Q: The target is a DUF771 domain-containing protein from Sporolactobacillus: MPDVQVIVDNQFLAQEVDKVIGQRLSDMGVGTYWTMQRLEYETGHKRDWIKDHILSDPALFREPRPIAKIVKGQWLFRAKGMSEHLDKLFDQL

The starting nanobody, numbered sequentially along its chain, is: QVQLVESGGGLVRTGGSLRLSCAASGSVSNIIAMKWYRQAPGLQREWIATITRKGATDYASSVEGRFTGSRENEETVYLYLNNLEPEDTAVYYCEVQMFDEARFYWGQGTQVTVSS

A model of the two together, with the target as the first chain:
């Protein structure tokens, strides 16, 4: 029988591991802030879609504790608040 | 880059109404939200309303039910101030939140004065 050699794609493996770890941490409430990259991961959409369909809700910007803001050129999102917001959006689909 | 011009302030009596305008120029397609703040003498700036790119609104509890925000177009939002009270006397500022840029842009403000 011929030998079978399995070649692991390190980039694919890293992506799958990041998915599992990200899911576990989100489920446990670990992590205070998400980046735009994390929000893309959690929603499965790119930043332009997020701009038009997520960031269109003014509740995300409600003072004094906004869920979404830009700090030094990067979007940051409160993890708990954004998760709850995404749950509400899902219920409205 | 965005420039903002607030207008529509003035002197009104208690119970009166005003319409404030915020007109943006420049890279307006990158605006994600336009916000209204006010600052009374000796006090910190207070957020009062947010109008998002799609026209959805949110209000501080201090003005909810009396103030109404609306988006006229990509460049202009209005804030309708109704049932004004002396406590509403302040300079009203417009601020824009950009999608691709950390810097917030502010106008010079428009004075609203409510007399007894």
């Amino acid at each position: 029988m011929p030998d079978v050699q399995v070649i692991v794609d390190n980039q694919f493996l890293a992506q799958e591991v990041d998915k599992v770890i990200g899911q576990r941490l989100s489920d446990m409430g670990v992590g205070t802030y998400w980046t735009m990259q994390r929000l893309e991961y959690e929603t499965g959409h790119k930043r332009d879609w997020i701009k038009d369909h997520i960031l269109s809700d003014p509740a995300l910007f409600r003072e004094p504790r906004p869920i979404a803001k830009i700090v030094k050129g990067q979007w940051l999102f409160r993890a708990k608040g954004m998760s709850e917001h995404l749950d509400k959006l899902f219920d409205q689909l | 880059q965005v420039q903002l011009v607030e207008s529509g302030g003035g002197l009104v009596r208690t119970g009166g109404s005003l319409r404030l305008s915020c007109a943006a120029s420049g890279s307006v397609s990158n605006i994600i939200a336009m916000k209204w703040y006010r600052q009374a003498p000796g006090l910190q700036r207070e957020w009062i309303a947010t109008i998002t790119r799609k026209g959805a609104t949110d209000y501080a509890s201090s003005v909810e039910g009396r103030f109404t925000g609306s988006r006229e177009n990509e460049e202009t939002v209005y804030l309708y101030l109704n049932n004004l009270e002396p406590e509403d006397t302040a300079v009203y500022y417009c601020e824009v939140q950009m999608f691709d840029e950390a810097r917030f842009y502010w106008g010079q403000g428009t004075q609203v004065t409510v007399s007894s």

A: All structures and effects here come from comparing computed models, not from measurement.

Q: The first design changes isoleucine 32 to leucine, lysine 54 to proline, aspartate 58 to glutamine and phenylalanine 99 to methionine. On the target, Ile32 touches Lys51, Leu55 and Trp75; Lys54 touches Asp52 and Ser56; Asp58 pairs with Arg62; and Phe99 nestles among Met36, Arg47, Lys51, Leu55 and Trp75. Is this tolerated?

A: No, predicted affinity falls sharply, and the binder cannot be placed reliably. Losing an aromatic ring and a salt bridge may both matter.

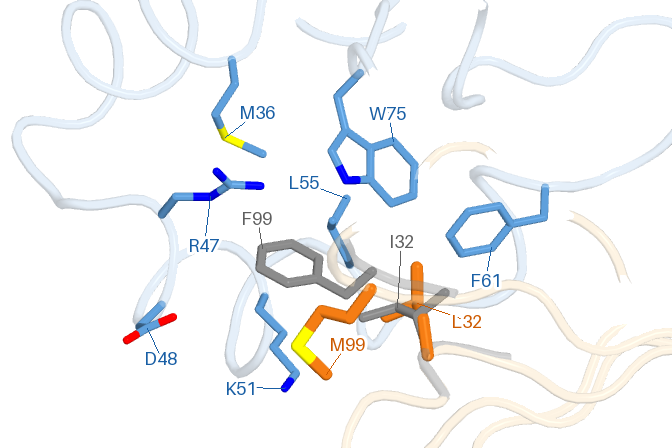
Phenylalanine 99 to methionine and isoleucine 32 to leucine, overlaid on the baseline pose near target Leu55 and Trp75, with old side chains gray, new ones orange and target residues blue. Here and below, any dashes link polar atoms that lie close in one sampled model; the text goes by what most predictions agree on, which may be fewer bonds.

Q: Do isoleucine 32 to methionine and phenylalanine 99 to leucine, where both old residues touch target Leu55 and Trp75, hurt or help?

A: They hurt predicted binding badly, leaving the pose uncertain. Both replacements are nonpolar, so this patch may need a particular shape too.

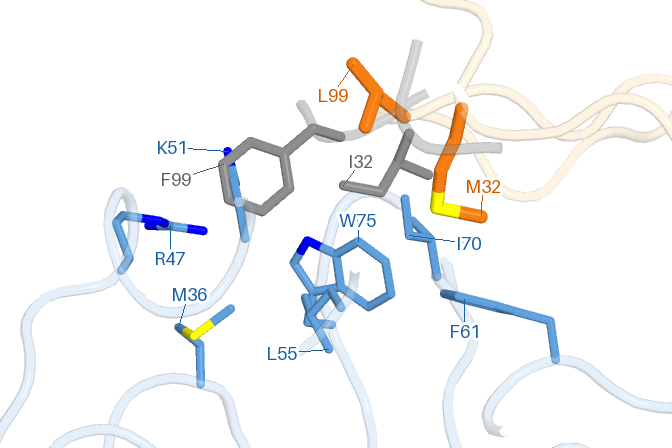
Phenylalanine 99 to leucine and isoleucine 32 to methionine near target Leu55 and Trp75.

Q: Take threonine 50 to leucine, lysine 54 to alanine, aspartate 58 to proline and phenylalanine 99 to leucine. Thr50 rests on target Pro58, as does Asp58. Is affinity gained or lost?

A: Much is predicted to be lost, and no dependable pose emerges. Removing Phe99 is again a suspect, though proline could also distort CDR2.

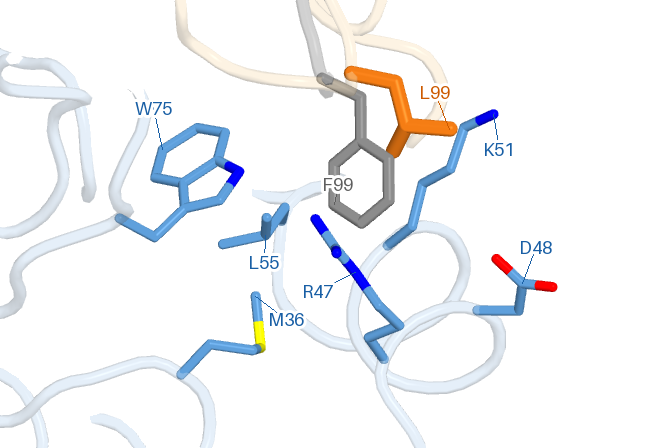
Phenylalanine 99 to leucine, overlaid on the baseline pose near target Met36, Leu55 and Trp75.

Q: Next come lysine 35 to arginine, threonine 50 to glutamate, phenylalanine 99 to tryptophan and glutamate 101 to lysine. Lys35 touches target Phe61 and pairs with Glu63, while Glu101 grazes target Ile70. Are they tolerated?

A: No, modelled binding is far weaker, with no trustworthy placement. Tryptophan may be too bulky, or glutamate ill suited beside target Pro58, but the edits cannot be separated.

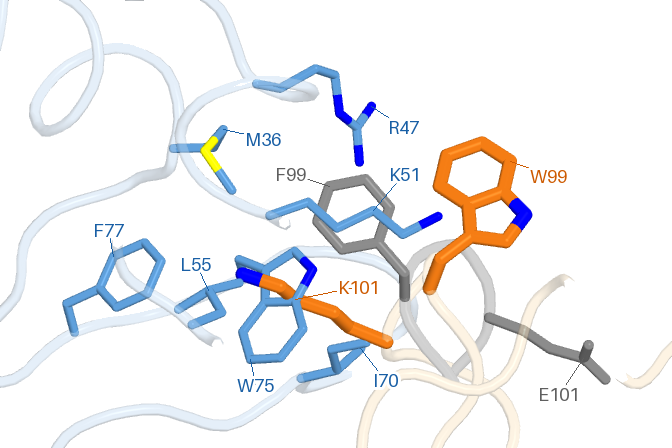
Phenylalanine 99 to tryptophan and glutamate 101 to lysine, overlaid on the baseline pose near target Ile70 and Trp75.

Q: What about isoleucine 32 to valine, arginine 53 to glutamate, alanine 56 to phenylalanine and phenylalanine 99 to tyrosine? Arg53 pairs with target Asp52 beside Lys51, and Ala56 touches target Pro58. Do they hurt or help?

A: They hurt greatly in the prediction, and the pose is unresolved. One possible cause is that Glu53 would repel target Asp52.

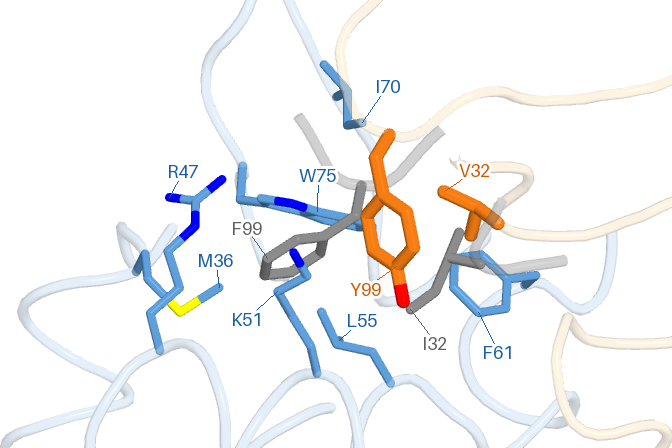
Phenylalanine 99 to tyrosine and isoleucine 32 to valine near target Lys51, Leu55 and Trp75.

Q: Consider alanine 56 to arginine, beside target Pro58, with aspartate 100 to asparagine. Asp100 forms a salt bridge with target Arg47. Does affinity rise or fall?

A: Neither; predicted affinity is about conserved, so the baseline stays. Arg56 keeps the contact and pairs with target Asp57, while Asn100 only brushes target Arg47 and Ile70. One salt bridge may offset the other, or neither may matter much.

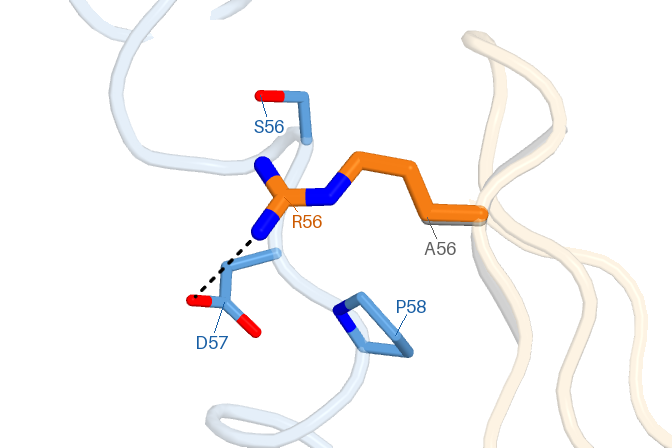
Alanine 56 to arginine near target Ser56, Asp57 and Pro58.

Q: Are alanine 33 to valine and threonine 57 to valine tolerated? Ala33 has no steady contact, and Thr57 grazes target Pro58.

A: Yes, predicted affinity even improves, and both edits enter the baseline. Val33 reaches target Phe61, whose backbone gains a hydrogen bond from binder Lys35, while Val57 stays marginal. Extra nonpolar contact with the ring plausibly helps, though neither edit is tested alone.

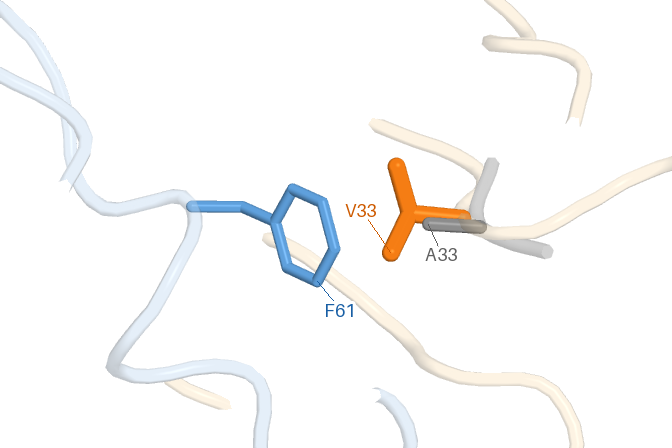
Alanine 33 to valine beside target Phe61.

Q: Valine 33 to lysine alters that contact with target Phe61. Does it hurt or help?

A: It hurts predicted binding severely. Lys33 still touches the ring, but despite some new contacts elsewhere, binder Tyr37 and Lys54 lose hydrogen bonds to target Glu63 and Asp52, respectively. A long, charged side chain probably fits this nonpolar spot poorly.

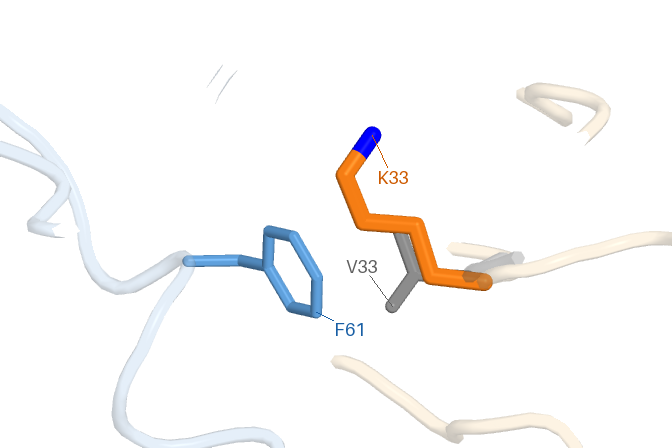
Valine 33 to lysine beside target Phe61.

Q: Now take arginine 53 to lysine, lysine 54 to glutamine, alanine 56 to histidine and phenylalanine 99 to tyrosine. The old residues touch target Lys51, Asp52, Pro58 and the Trp75 patch, respectively. Is affinity gained or lost?

A: The model predicts a large loss. His56 and Tyr99 add hydrogen bonds to target Ser56 and Arg47, but Gln54 loses the one to target Asp52, and Tyr99 leaves target Met36 and Leu55. The new bonds apparently cannot repay those losses.

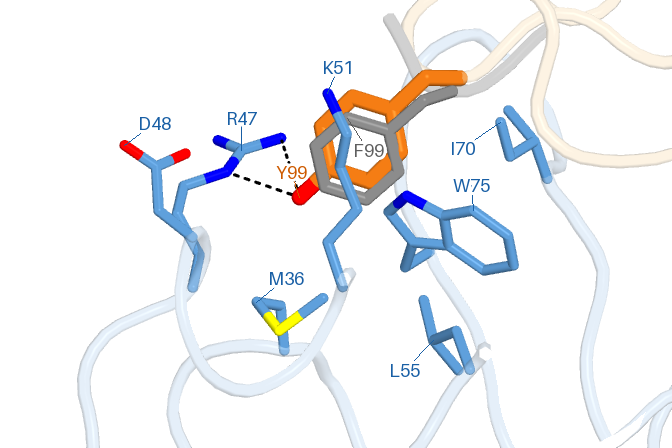
Phenylalanine 99 to tyrosine near target Met36, Arg47, Leu55 and Trp75.

Q: Is phenylalanine 99 to tyrosine tolerated alone, in that patch around target Met36 and Trp75?

A: No, predicted affinity drops steeply. Tyr99 hydrogen-bonds to the backbone of target Arg47 but loses Met36, and binder Asp100 loses its salt bridge. A single added hydroxyl seems to spoil a close, largely nonpolar fit.

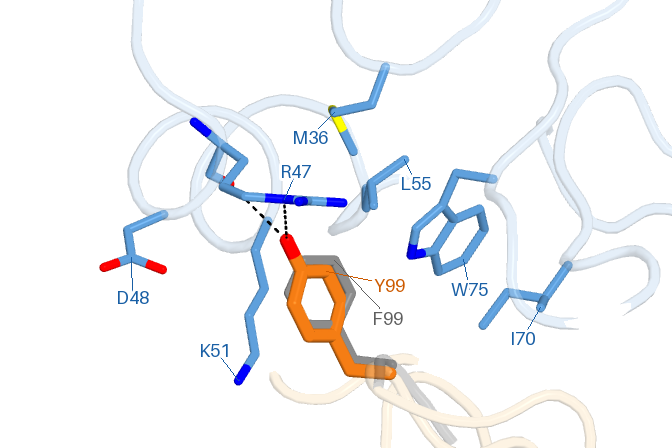
Phenylalanine 99 to tyrosine alone, near target Met36, Arg47 and Trp75.

Q: Met98 in CDR3 only skims target Ile70 and Trp75. Does methionine 98 to serine hurt or help?

A: It helps predicted binding and joins the baseline. Ser98 is equally peripheral, so its own contacts do not explain this. The loop may settle differently: binder Gln97 now meets target Ile70, and Thr50 meets target Phe61. Asp100 loses its salt bridge here too, suggesting that pair is dispensable.

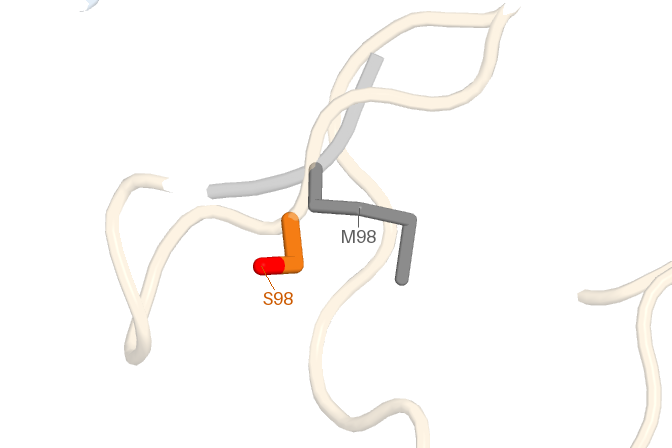
Methionine 98 to serine, with no target residue close enough to be drawn.

Q: Consider isoleucine 32 to serine, arginine 53 to lysine, tyrosine 59 to phenylalanine and phenylalanine 99 to isoleucine. Ile32 and Phe99 share target Leu55 and Trp75, Arg53 pairs with target Asp52, and Tyr59's backbone hydrogen-bonds to target Arg62. Gain or loss?

A: A large predicted loss. Lys53 and Phe59 preserve those interactions, but Ser32 gives up target Leu55 and Trp75, and Ile99 gives up target Met36 and Arg47. Thinner coverage of this patch is the likely cause.

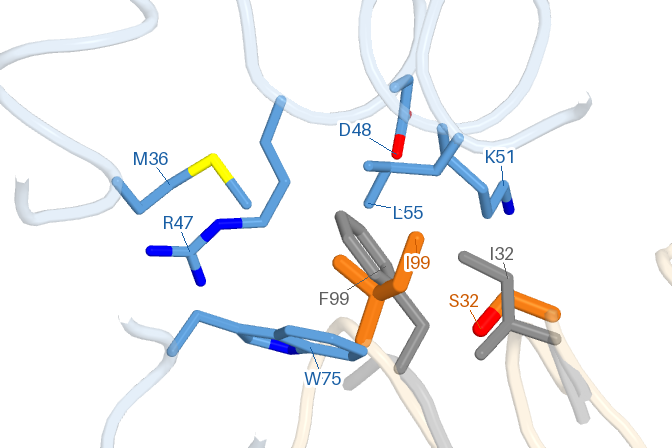
Phenylalanine 99 to isoleucine and isoleucine 32 to serine near target Met36, Leu55 and Trp75.

Q: Are valine 33 to isoleucine, threonine 50 to proline, alanine 56 to aspartate and alanine 102 to lysine tolerated? On the target, Val33 and Thr50 touch Phe61, Ala56 touches Pro58, and Ala102 touches Gly73 and Gln74.

A: No, computed affinity is far lower, with no credible pose. Proline may disrupt the binder's strand, and Asp56 may repel target Asp57.

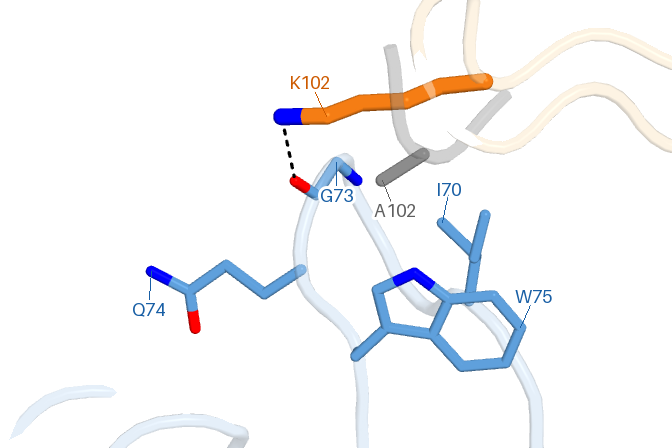
Alanine 102 to lysine near target Ile70, Gly73, Gln74 and Trp75.

Q: Take valine 28 to threonine, isoleucine 32 to leucine, alanine 56 to arginine and alanine 102 to proline. Val28 has no steady contact; the others touch target Leu55, Pro58 and Gln74, respectively. Do they hurt or help?

A: They help in the prediction, and all four enter the baseline. Leu32 trades target Lys51 for Phe61, Arg56 pairs with target Asp57, and Pro102 adds target Ile70 and Trp75; Thr28 stays clear. Broader nonpolar contact and a stiffer CDR3 may contribute, but the credit cannot be divided.

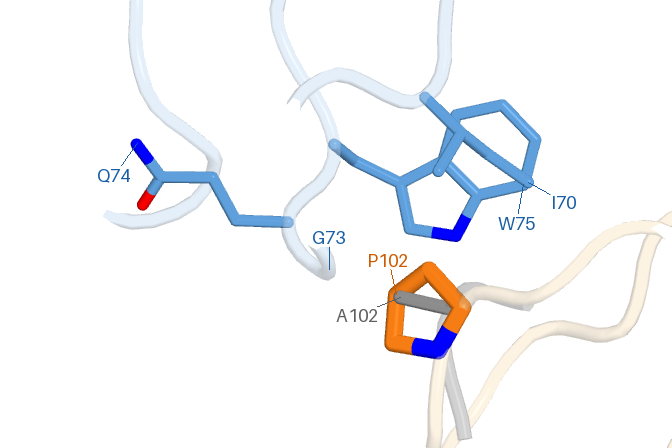
Alanine 102 to proline near target Ile70, Gly73, Gln74 and Trp75.

Q: Binder Asp100 now sits near the like charge of target Asp48. Does aspartate 100 to asparagine gain or lose affinity?

A: Neither; predicted affinity holds about level, and the baseline keeps Asp100. Asn100 removes the like-charge pairing and only brushes target Arg47, so this charge seems to matter little.

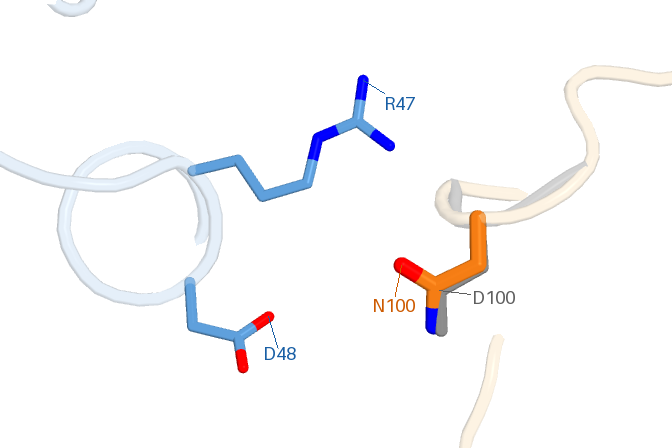
Aspartate 100 to asparagine near target Arg47 and Asp48.

Q: Are threonine 50 to methionine, threonine 52 to valine, aspartate 58 to isoleucine and aspartate 100 to lysine tolerated? Both threonines touch target Pro58 and Phe61, Thr52 hydrogen-bonds to the backbone of target Ser56, and Asp58 pairs with target Arg62.

A: No, predicted binding weakens drastically, and the placement becomes unreliable. Valine cannot make threonine's side-chain hydrogen bond, nor isoleucine a salt bridge, which may explain it.

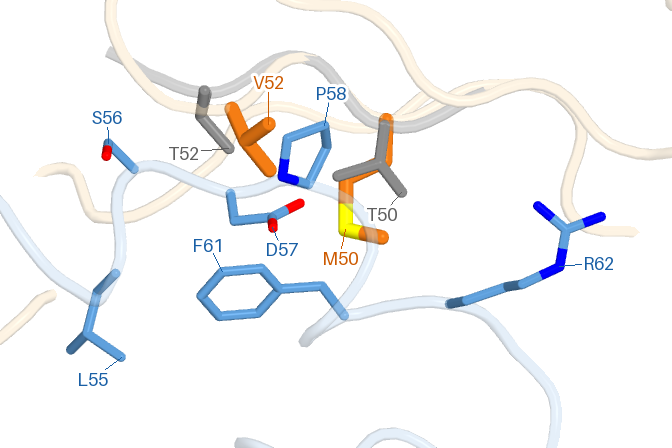
Threonine 50 to methionine and threonine 52 to valine, overlaid on the baseline pose near target Ser56, Pro58 and Phe61.

Q: Which design is best overall?

A: The baseline carrying Thr28, Leu32, Val33, Arg56, Val57, Ser98 and Pro102, predicted to bind far better than the start, with a confidently modelled interface: QVQLVESGGGLVRTGGSLRLSCAASGSTSNILVMKWYRQAPGLQREWIATITRKGRVDYASSVEGRFTGSRENEETVYLYLNNLEPEDTAVYYCEVQSFDEPRFYWGQGTQVTVSS

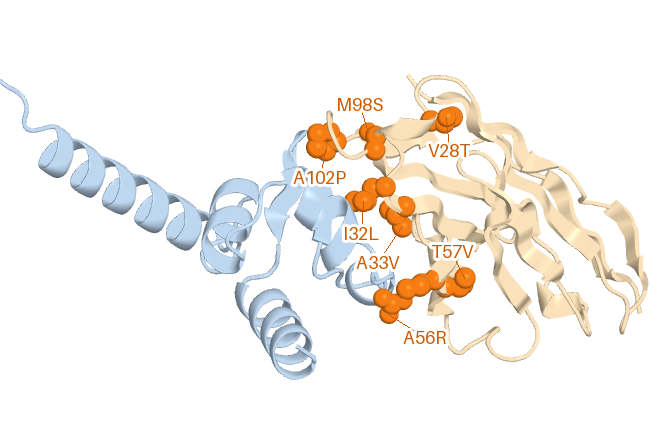
The final complex, with the target pale blue, the binder pale orange and side chains that differ from the start as orange spheres.

Q: What does this target want from a binder?

A: The predictions favor phenylalanine at binder position 99, against target Met36, Leu55 and Trp75. Every design replacing it fares much worse, although only tyrosine is tested alone. Around it, they favor nonpolar Leu32 and Val33 against target Phe61, Pro102 against target Ile70 and Trp75, and serine over methionine at 98.

The best design also keeps binder Thr50 and Thr52 against target Pro58 and Phe61, with polar partners nearby: Lys35 and Tyr37 for target Glu63, Arg56 for target Asp57, and Asp58 for target Arg62. Their individual worth is untested, and position 100 accepts aspartate or asparagine.

The predictions argue against lysine at 33, a hydroxyl at 99 and, less certainly, stripping CDR2 of its hydrogen bonds and salt bridges.